Redesigning a minibinder against a type I restriction modification specificity protein

Our target was a type I restriction modification DNA specificity domain-containing protein from Oscillospiraceae.

Target sequence: MKLTKLAAVKTGLVLSRKEAKTTDKSWEYRQLNLKAVNDDGTINTDETIPFYASEELSPNYLTQVGDIVVKTSEPYTAAYITEEYTGLVIPSHFVVVRVDITKALPQYIAWYLNKDRIKKAFRMSCTGMLKQIKPTMVGETEIKLPSLERQRQVVELYNISRQEIVLLERQIRQKEAYYKALINKVNRM

Starting binder: SRLARILRRHLAAQKRTTRQITRQFEAYLRRAKGNPEVEELRAAHDEFLELAERQQGRLERFIRRLE

This is the structural model for those sequences.
Amino acid sequence: MKLTKLAAVKTGLVLSRKEAKTTDKSWEYRQLNLKAVNDDGTINTDETIPFYASEELSPNYLTQVGDIVVKTSEPYTAAYITEEYTGLVIPSHFVVVRVDITKALPQYIAWYLNKDRIKKAFRMSCTGMLKQIKPTMVGETEIKLPSLERQRQVVELYNISRQEIVLLERQIRQKEAYYKALINKVNRM
Amino acid sequence: SRLARILRRHLAAQKRTTRQITRQFEAYLRRAKGNPEVEELRAAHDEFLELAERQQGRLERFIRRLE
């Protein structure tokens, strides 16, 4: 079934339309800039930047728990919004996917949108030199939706796999520290 | 199931690799006891061990539900 049967799909805020002229008469937010969304779908809040709005923004322009934000440019990363990442202004460099939780698990949909096959389809659908995707391209994605139980199993194993990847990255750092010490020892023989 | 057997072999391999690297690093930490830089590395290593045990336990429980 098409993603639009499971979710509302729209573009983020064109920031210039709501930007304040001065910070003295503004509403302060932080924006989810592209740098804040890592290629692995994690979010680095230290990379967010301020945004001073000319008015109080509708909650629809802000990240909410369960949102999926999809980068409009390569690698088209889909990031799943957890409670700790709420309240960020979503710029128009993202497509926002708000899943109907009675129909599908949002985290399953985020995982599905990050599949290599889906990203390849986005790349092949782009005709411009900038290779940017639009909400309609995201919304037309065909989802073969399994039972909720299978969706939970997929998400669970995915999360377990990501935890192992983090552990492997820590092991790389440990091995680097170990060899650094050994090499220094050789140097001072 | 087949998937359960594949995942169990993977878990066993993961545990072996983790133990091998951990033993080498722990020996280094013991020899360098008292060095302030080493104490920071020890704290990070302790956190690594806790996270590794937790992740491996989650995978073990997932596998059991498939068996």
């Amino acid at each position: 079934m098409k993603l639009t049967k499971l979710a509302a799909v729209k573009t983020g805020l064109v920031l210039s339309r709501k930007e304040a002229k001065t910070t003295d008469k503004s509403w302060e937010y932080r924006q989810l800039n592209l740098k804040a969304v890592n290629d692995d779908g994690t979010i680095n809040t230290d990379e967010t930047i301020p945004f001073y709005a000319s008015e109080e923004l509708s909650p629809n322009y802000l990240t909410q728990v369960g949102d999926i934000v999809v980068k409009t440019s390569e690698p088209y990363t889909a990031a799943y919004i957890t409670e700790e990442y709420t309240g960020l202004v979503i710029p128009s460099h993202f497509v926002v996917v708000r899943v109907d939780i009675t129909k599908a698990l949002p985290q399953y949909i985020a995982w599905y949108l990050n599949k290599d096959r889906i990203k390849k389809a986005f790349r092949m659908s782009c005709t411009g030199m900038l290779k940017q995707i639009k909400p309609t391209m995201v919304g037309e994605t065909e989802i073969k939706l399994p039972s909720l139980e299978r969706q939970r199993q997929v998400v669970e194993l995915y999360n377990i796999s990501r935890q192992e990847i983090v552990l492997l990255e820590r092991q790389i750092r440990q091995k680097e520290a170990y060899y650094k010490a050994l090499i220094n020892k050789v140097n001072r023989m | 199931s087949r998937l359960a057997r594949i995942l169990r072999r993977h878990l066993a391999a993961q545990k072996r690799t983790t133990r091998q690297i951990t033993r080498q690093f722990e020996a280094y930490l013991r020899r360098a006891k008292g060095n302030p830089e080493v104490e920071e590395l020890r704290a990070a290593h302790d956190e690594f061990l806790e996270l590794a045990e937790r992740q491996q336990g989650r995978l073990e429980r997932f596998i059991r539900r498939l068996e």

Every structure and outcome here was computed rather than measured, and real binding may differ.

Consider first I21F, in the binder's first helix. Relative to the starting design, it raised the predicted affinity. The isoleucine had rested against the target's Q171 and K175, and phenylalanine kept both while also reaching Q174. The binder's H45 gained a hydrogen bond to that same Q174. Glutamine and lysine have polar tips but carbon-rich stems, and a broad ring probably covered those stems better. This mutant became the incumbent, the design to beat.

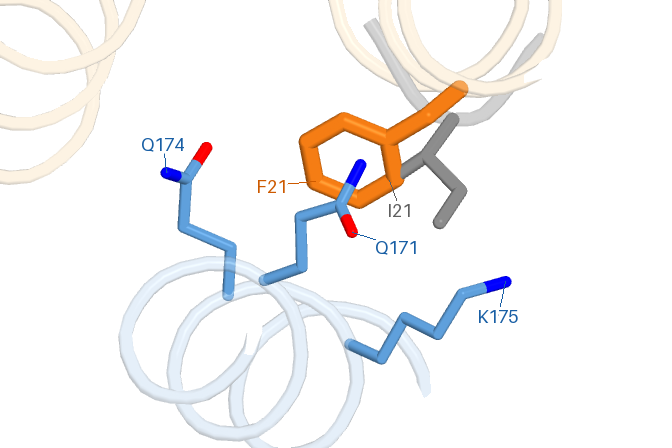
I21F beside target residues Q171, Q174 and K175, with the old side chain in gray, the new one in orange and the target's residues in blue. Throughout, dashed lines are the polar contacts of just the one model drawn; the text follows the consensus of the predictions, so the two can differ.

With H10Y+L59W, one mutation in each helix, the modelled interface was worse than the incumbent's. H10 had made a hydrogen bond to the target's E164, which the tyrosine only grazed. At position 59, tryptophan kept leucine's contact with the target's I160, added L157 and formed its own hydrogen bond to E164. Losing the histidine's bond may have been costly, or tryptophan may have been too bulky, but the pair could not tell us which. Neither was kept.

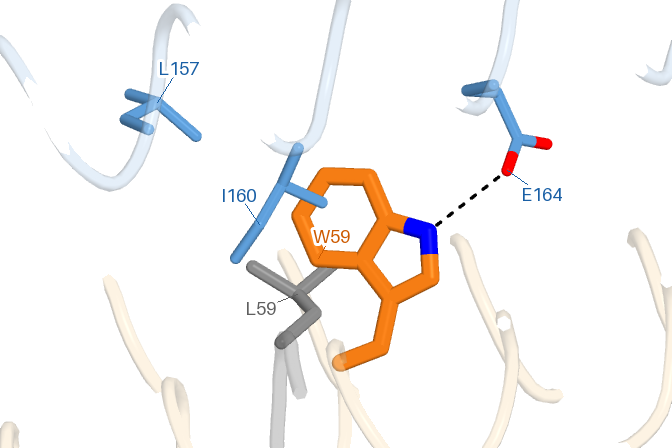
L59W with target residues L157, I160 and E164.

The L59F change, in the second helix, was predicted to help binding. Phenylalanine lay against the target's I160 just as leucine had, while the salt bridge to the target's E156 passed from the binder's R65 to R58. A larger hydrophobic face may have fitted I160 more snugly, although the contacts offered no clear explanation. L59F joined I21F in the incumbent.

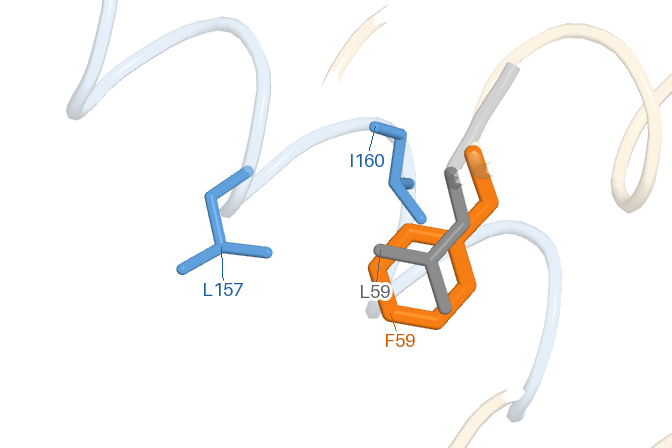
L59F with target residues L157 and I160.

Grafting Q14M onto the first helix greatly loosened the incumbent's predicted grip. The glutamine had sat against the target's E164, and with methionine there was no reliable bound structure to inspect. One possibility is that an amide, able to donate hydrogen bonds, made a better neighbor for a carboxylate than a nonpolar chain did. Q14 stayed.

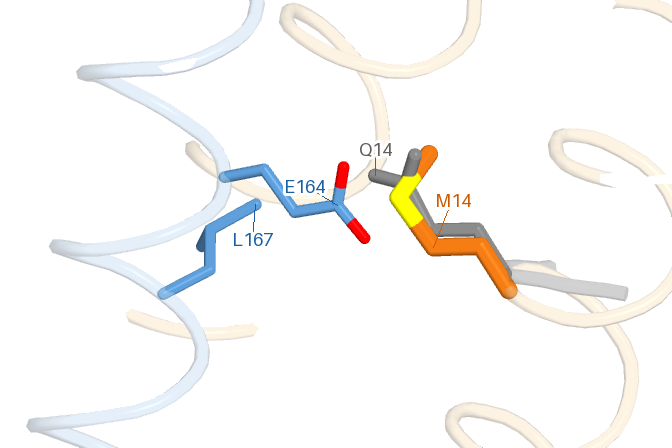
Q14M with target residues E164 and L167.

In silico, F48H lowered affinity sharply. This second-helix phenylalanine had packed against the target's L167 and R170, whereas histidine touched L167 and Q171. New hydrogen bonds appeared elsewhere, but the binder lost the one from H45 to Q174, along with the salt bridge from R58 to E156. A smaller, more polar ring was presumably a poorer cover for the hydrophobic L167, and we kept the phenylalanine.

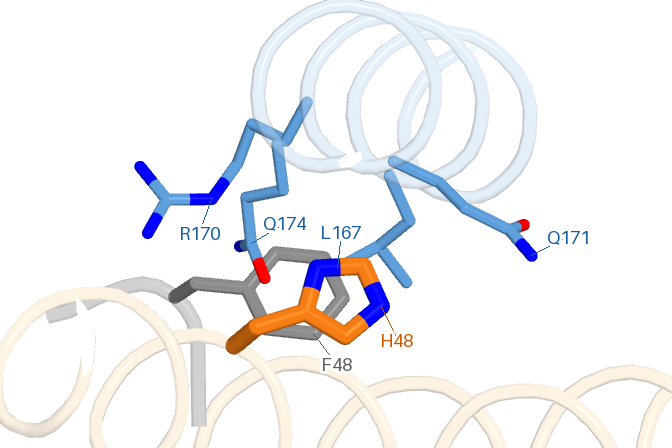
F48H with target residues L167, R170, Q171 and Q174.

For Q14Y, the computed verdict was a large reduction in affinity. Tyrosine preserved glutamine's contact with the target's E164 and extended to L168. Over on the second helix, however, the binder's F48 and L51 came away from the target's R170, and A52 from L167. The bulky ring may have shifted how the binder sat, buying one local contact at the expense of its neighbors. The incumbent stood.

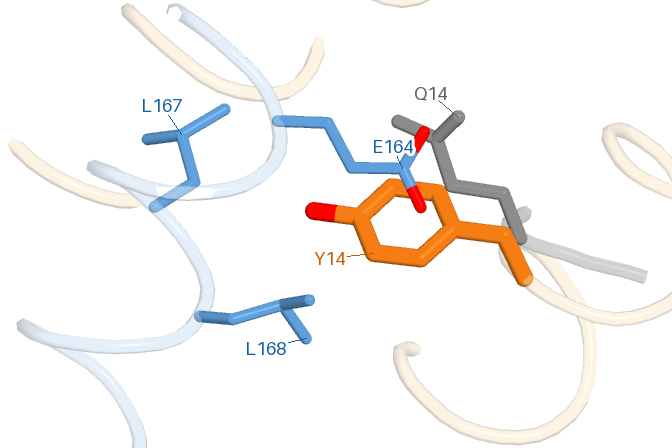
Q14Y with target residues E164, L167 and L168.

Now consider L51Q+Q55A, a turn apart on the second helix. Predicted affinity fell far below the incumbent's. L51 had leaned on the target's R170, while Q55 had hydrogen-bonded to the backbone of I160 and packed against Q163, E164 and L167. The mutant could not be placed on the target with confidence. Making one side chain polar and cutting the other to a methyl group plausibly stripped the middle of the interface, though we could not divide the blame. Both were dropped.

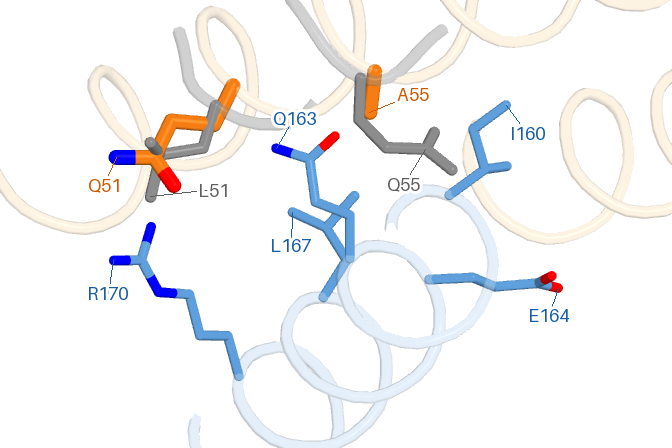
L51Q+Q55A with target residues I160, Q163, E164, L167 and R170.

The interface predicted for E47R was much worse than the incumbent's. This glutamate in the second helix had formed a salt bridge with the target's R170, and arginine put a positive charge beside it instead. Attraction had presumably turned into repulsion, and a regained salt bridge between the binder's R65 and the target's E156 did not compensate. E47 remained.

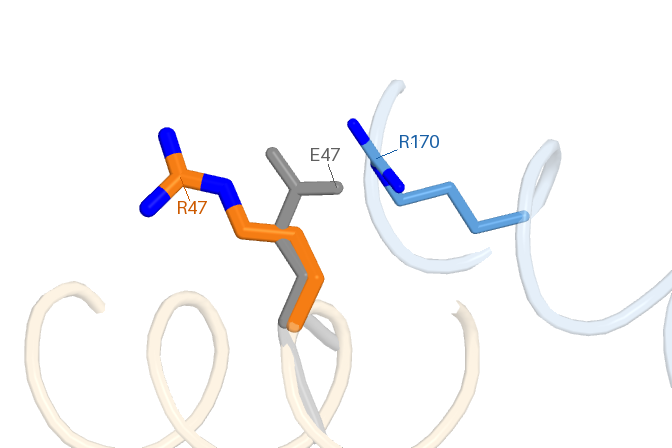
E47R with target residue R170.

The Q24L change, in the first helix, came out roughly neutral for predicted binding. Glutamine had only brushed the target's Y178, and leucine did no more, although the binder's F21 picked up a contact with that tyrosine. Extra hydrophobicity seemed to offer little where the side chain hardly reached the target, and the mutation was not carried forward.

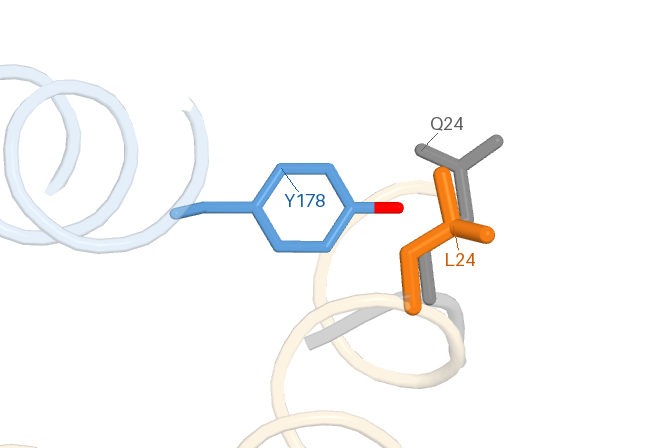
Q24L with target residue Y178.

Putting E47L into the incumbent weakened its modelled hold considerably. Leucine packed against the target's R170 but could not reproduce glutamate's salt bridge. Together with E47R, this was informative: even an uncharged replacement fared badly, so the attraction itself appeared to matter, beyond simply avoiding repulsion. Again we kept the glutamate.

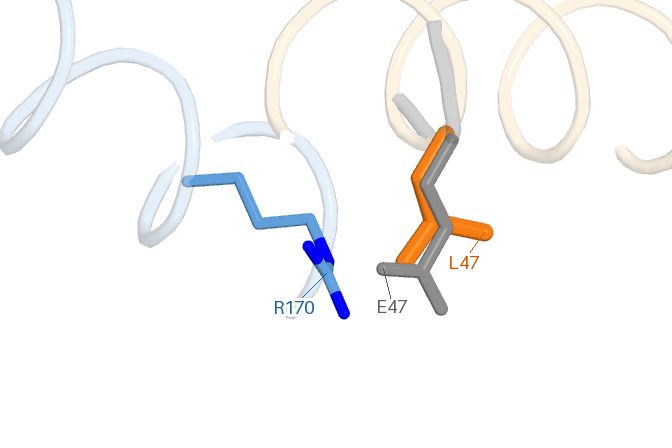
E47L with target residue R170.

By computation, Q55Y raised affinity for the target. Tyrosine gave up glutamine's hydrogen bond to the backbone of the target's I160, but packed against that residue, retained Q163, E164 and L167, and made a new hydrogen bond to E164. The binder's F59 also reached L157, while R58 lost its hydrogen bond to Q163. Tyrosine probably suited this mixed patch because it offered a ring to the hydrophobic residues and a hydroxyl to the acid. The incumbent now carried I21F+Q55Y+L59F.

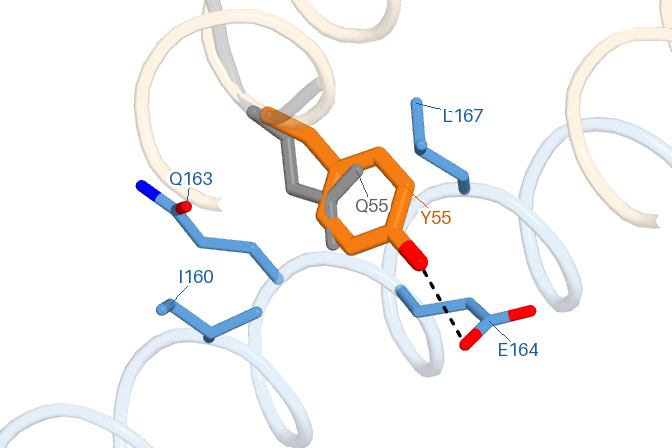
Q55Y with target residues I160, Q163, E164 and L167.

On its own, L51Q was judged strongly affinity-reducing in the prediction. Where leucine had packed against the target's R170, glutamine made only glancing contact with R170 and L167. The likely lesson was that the arginine needed a nonpolar partner for its stem as well as an acid for its tip. L51Q might therefore have sufficed to spoil the earlier L51Q+Q55A mutant, leaving the effect of Q55A unknown. L51 stayed.

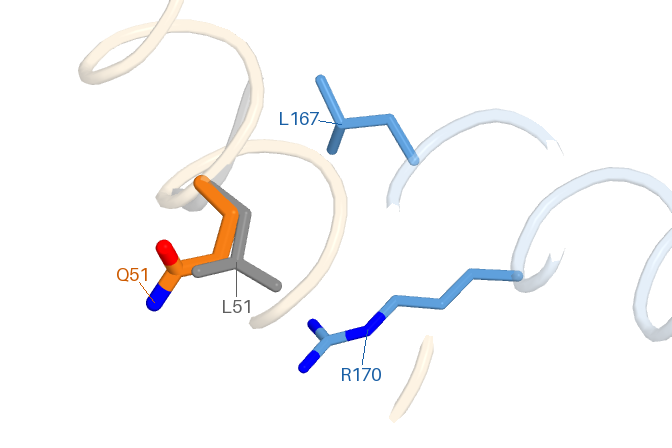
L51Q with target residues L167 and R170.

Take F48Y+L51V next. Against the incumbent, its predicted affinity was far lower. The binder's F48 had covered the target's L167 and R170, with L51 also on R170, and the mutant yielded no trustworthy bound arrangement. The added hydroxyl may have been hard to bury, or the shorter valine, which is also less comfortable in a helix, may have left a gap. Neither was tested singly, and neither was kept.

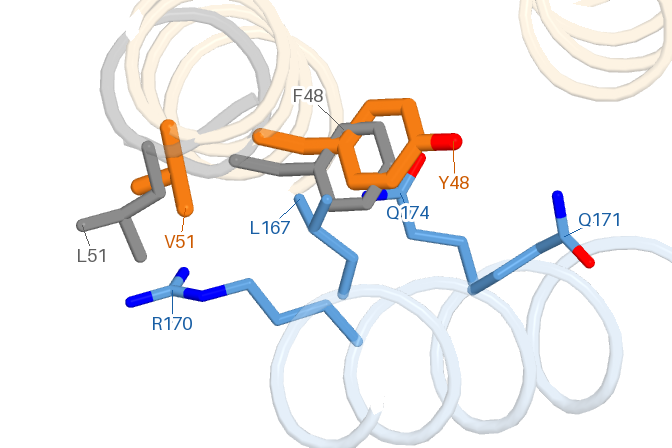
F48Y+L51V with target residues L167, R170, Q171 and Q174.

When Q14M was tried with Y55 in place, the modelled interface was far worse than the incumbent's. This time there was a structure to read. Glutamine had only skimmed the target's E164 and L167, and methionine packed against both. Meanwhile the binder's F59 lost L157, and R65 replaced R58 as the partner of E156. Those shifts hardly explained so large a drop. Still, methionine and tyrosine had both added local contact and lost overall, suggesting that a bulkier, less polar residue was unwelcome beside E164. Q14 was retained.

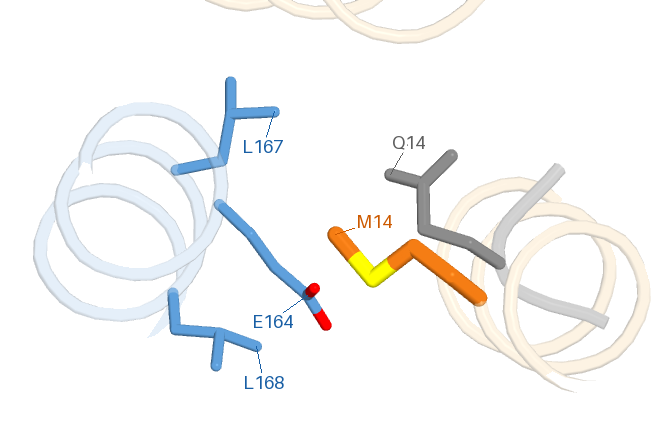
Q14M with target residues E164, L167 and L168.

The F59L+F62L change, toward the end of the second helix, was predicted to hurt binding. Position 59 kept the target's I160 but let go of L157. F62 had spanned Q153, E156, L157 and I160, and leucine reached only the latter two. Shrinking both rings probably left this end of the site less well covered, though the cost could not be assigned to either alone. The incumbent was unchanged.

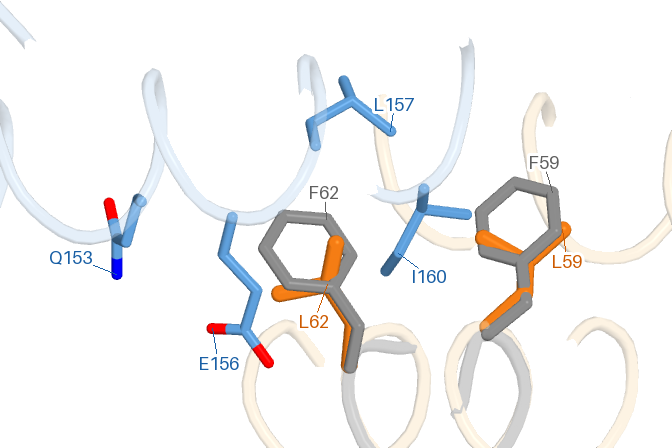
F59L+F62L with target residues Q153, E156, L157 and I160.

Grafting A32L+F59L onto the incumbent improved its predicted grip. A32, late in the first helix, had made no lasting contact, whereas leucine reached the target's Y178 and A181, and the binder's Y28 gave up A181. The binder's E37 now touched A181 and hydrogen-bonded to N184, and its Q24 bonded to the target's K175. At position 59, leucine again kept I160 and lost L157. Since phenylalanine had earlier beaten leucine there, the new hydrophobic packing by L32 was the more plausible source of the gain, but A32L was never tested alone. Both mutations were kept.

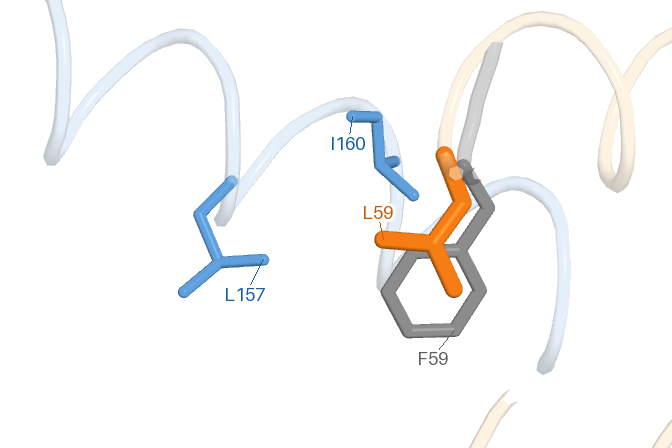
F59L with target residues L157 and I160.

That mutant was the best design overall, with a confidently modelled interface and far better predicted binding than the start. Position 59 had returned to its original leucine, so the net change was I21F+A32L+Q55Y.

Final binder: SRLARILRRHLAAQKRTTRQFTRQFEAYLRRLKGNPEVEELRAAHDEFLELAERYQGRLERFIRRLE

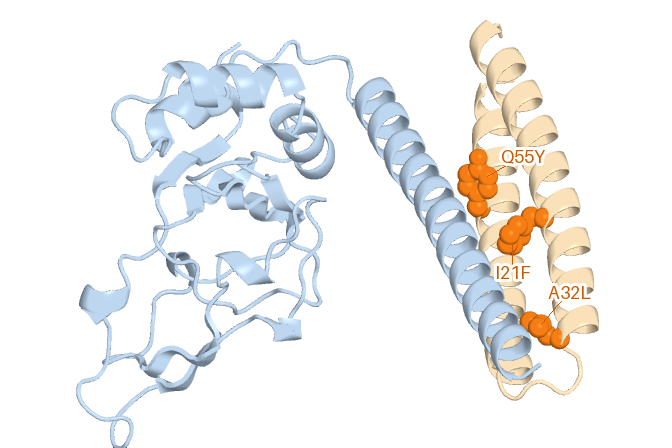
The whole final complex, with the target in pale blue, the binder in pale orange and the side chains that differ from the start as orange spheres.

So what did this target want? The predictions favored a binder lying along its helical surface from Q153 to R188, anchored around L167 and R170. There they preferred an acid at binder position 47 to pair with R170, leucine at 51 against that arginine, and phenylalanine at 48 over L167. They also favored aromatic residues on either side: phenylalanine at 21 across the target's Q171, Q174 and K175, and tyrosine at 55, packing from I160 to L167 while hydrogen-bonding to E164.

At the ends, where the evidence came largely from paired mutations, the predictions leaned toward leucine at 32 against the target's Y178 and A181, and phenylalanine at 62 over L157 and I160. Position 59 worked with either leucine or phenylalanine on I160. Beside the target's E164, they favored keeping the binder's polar Q14 and, less certainly, H10, while leucine at 24 brought no benefit. The things to avoid, by these predictions, were methionine or tyrosine at 14, losing or reversing the charge at 47, and more polar or smaller side chains at 48 and 51.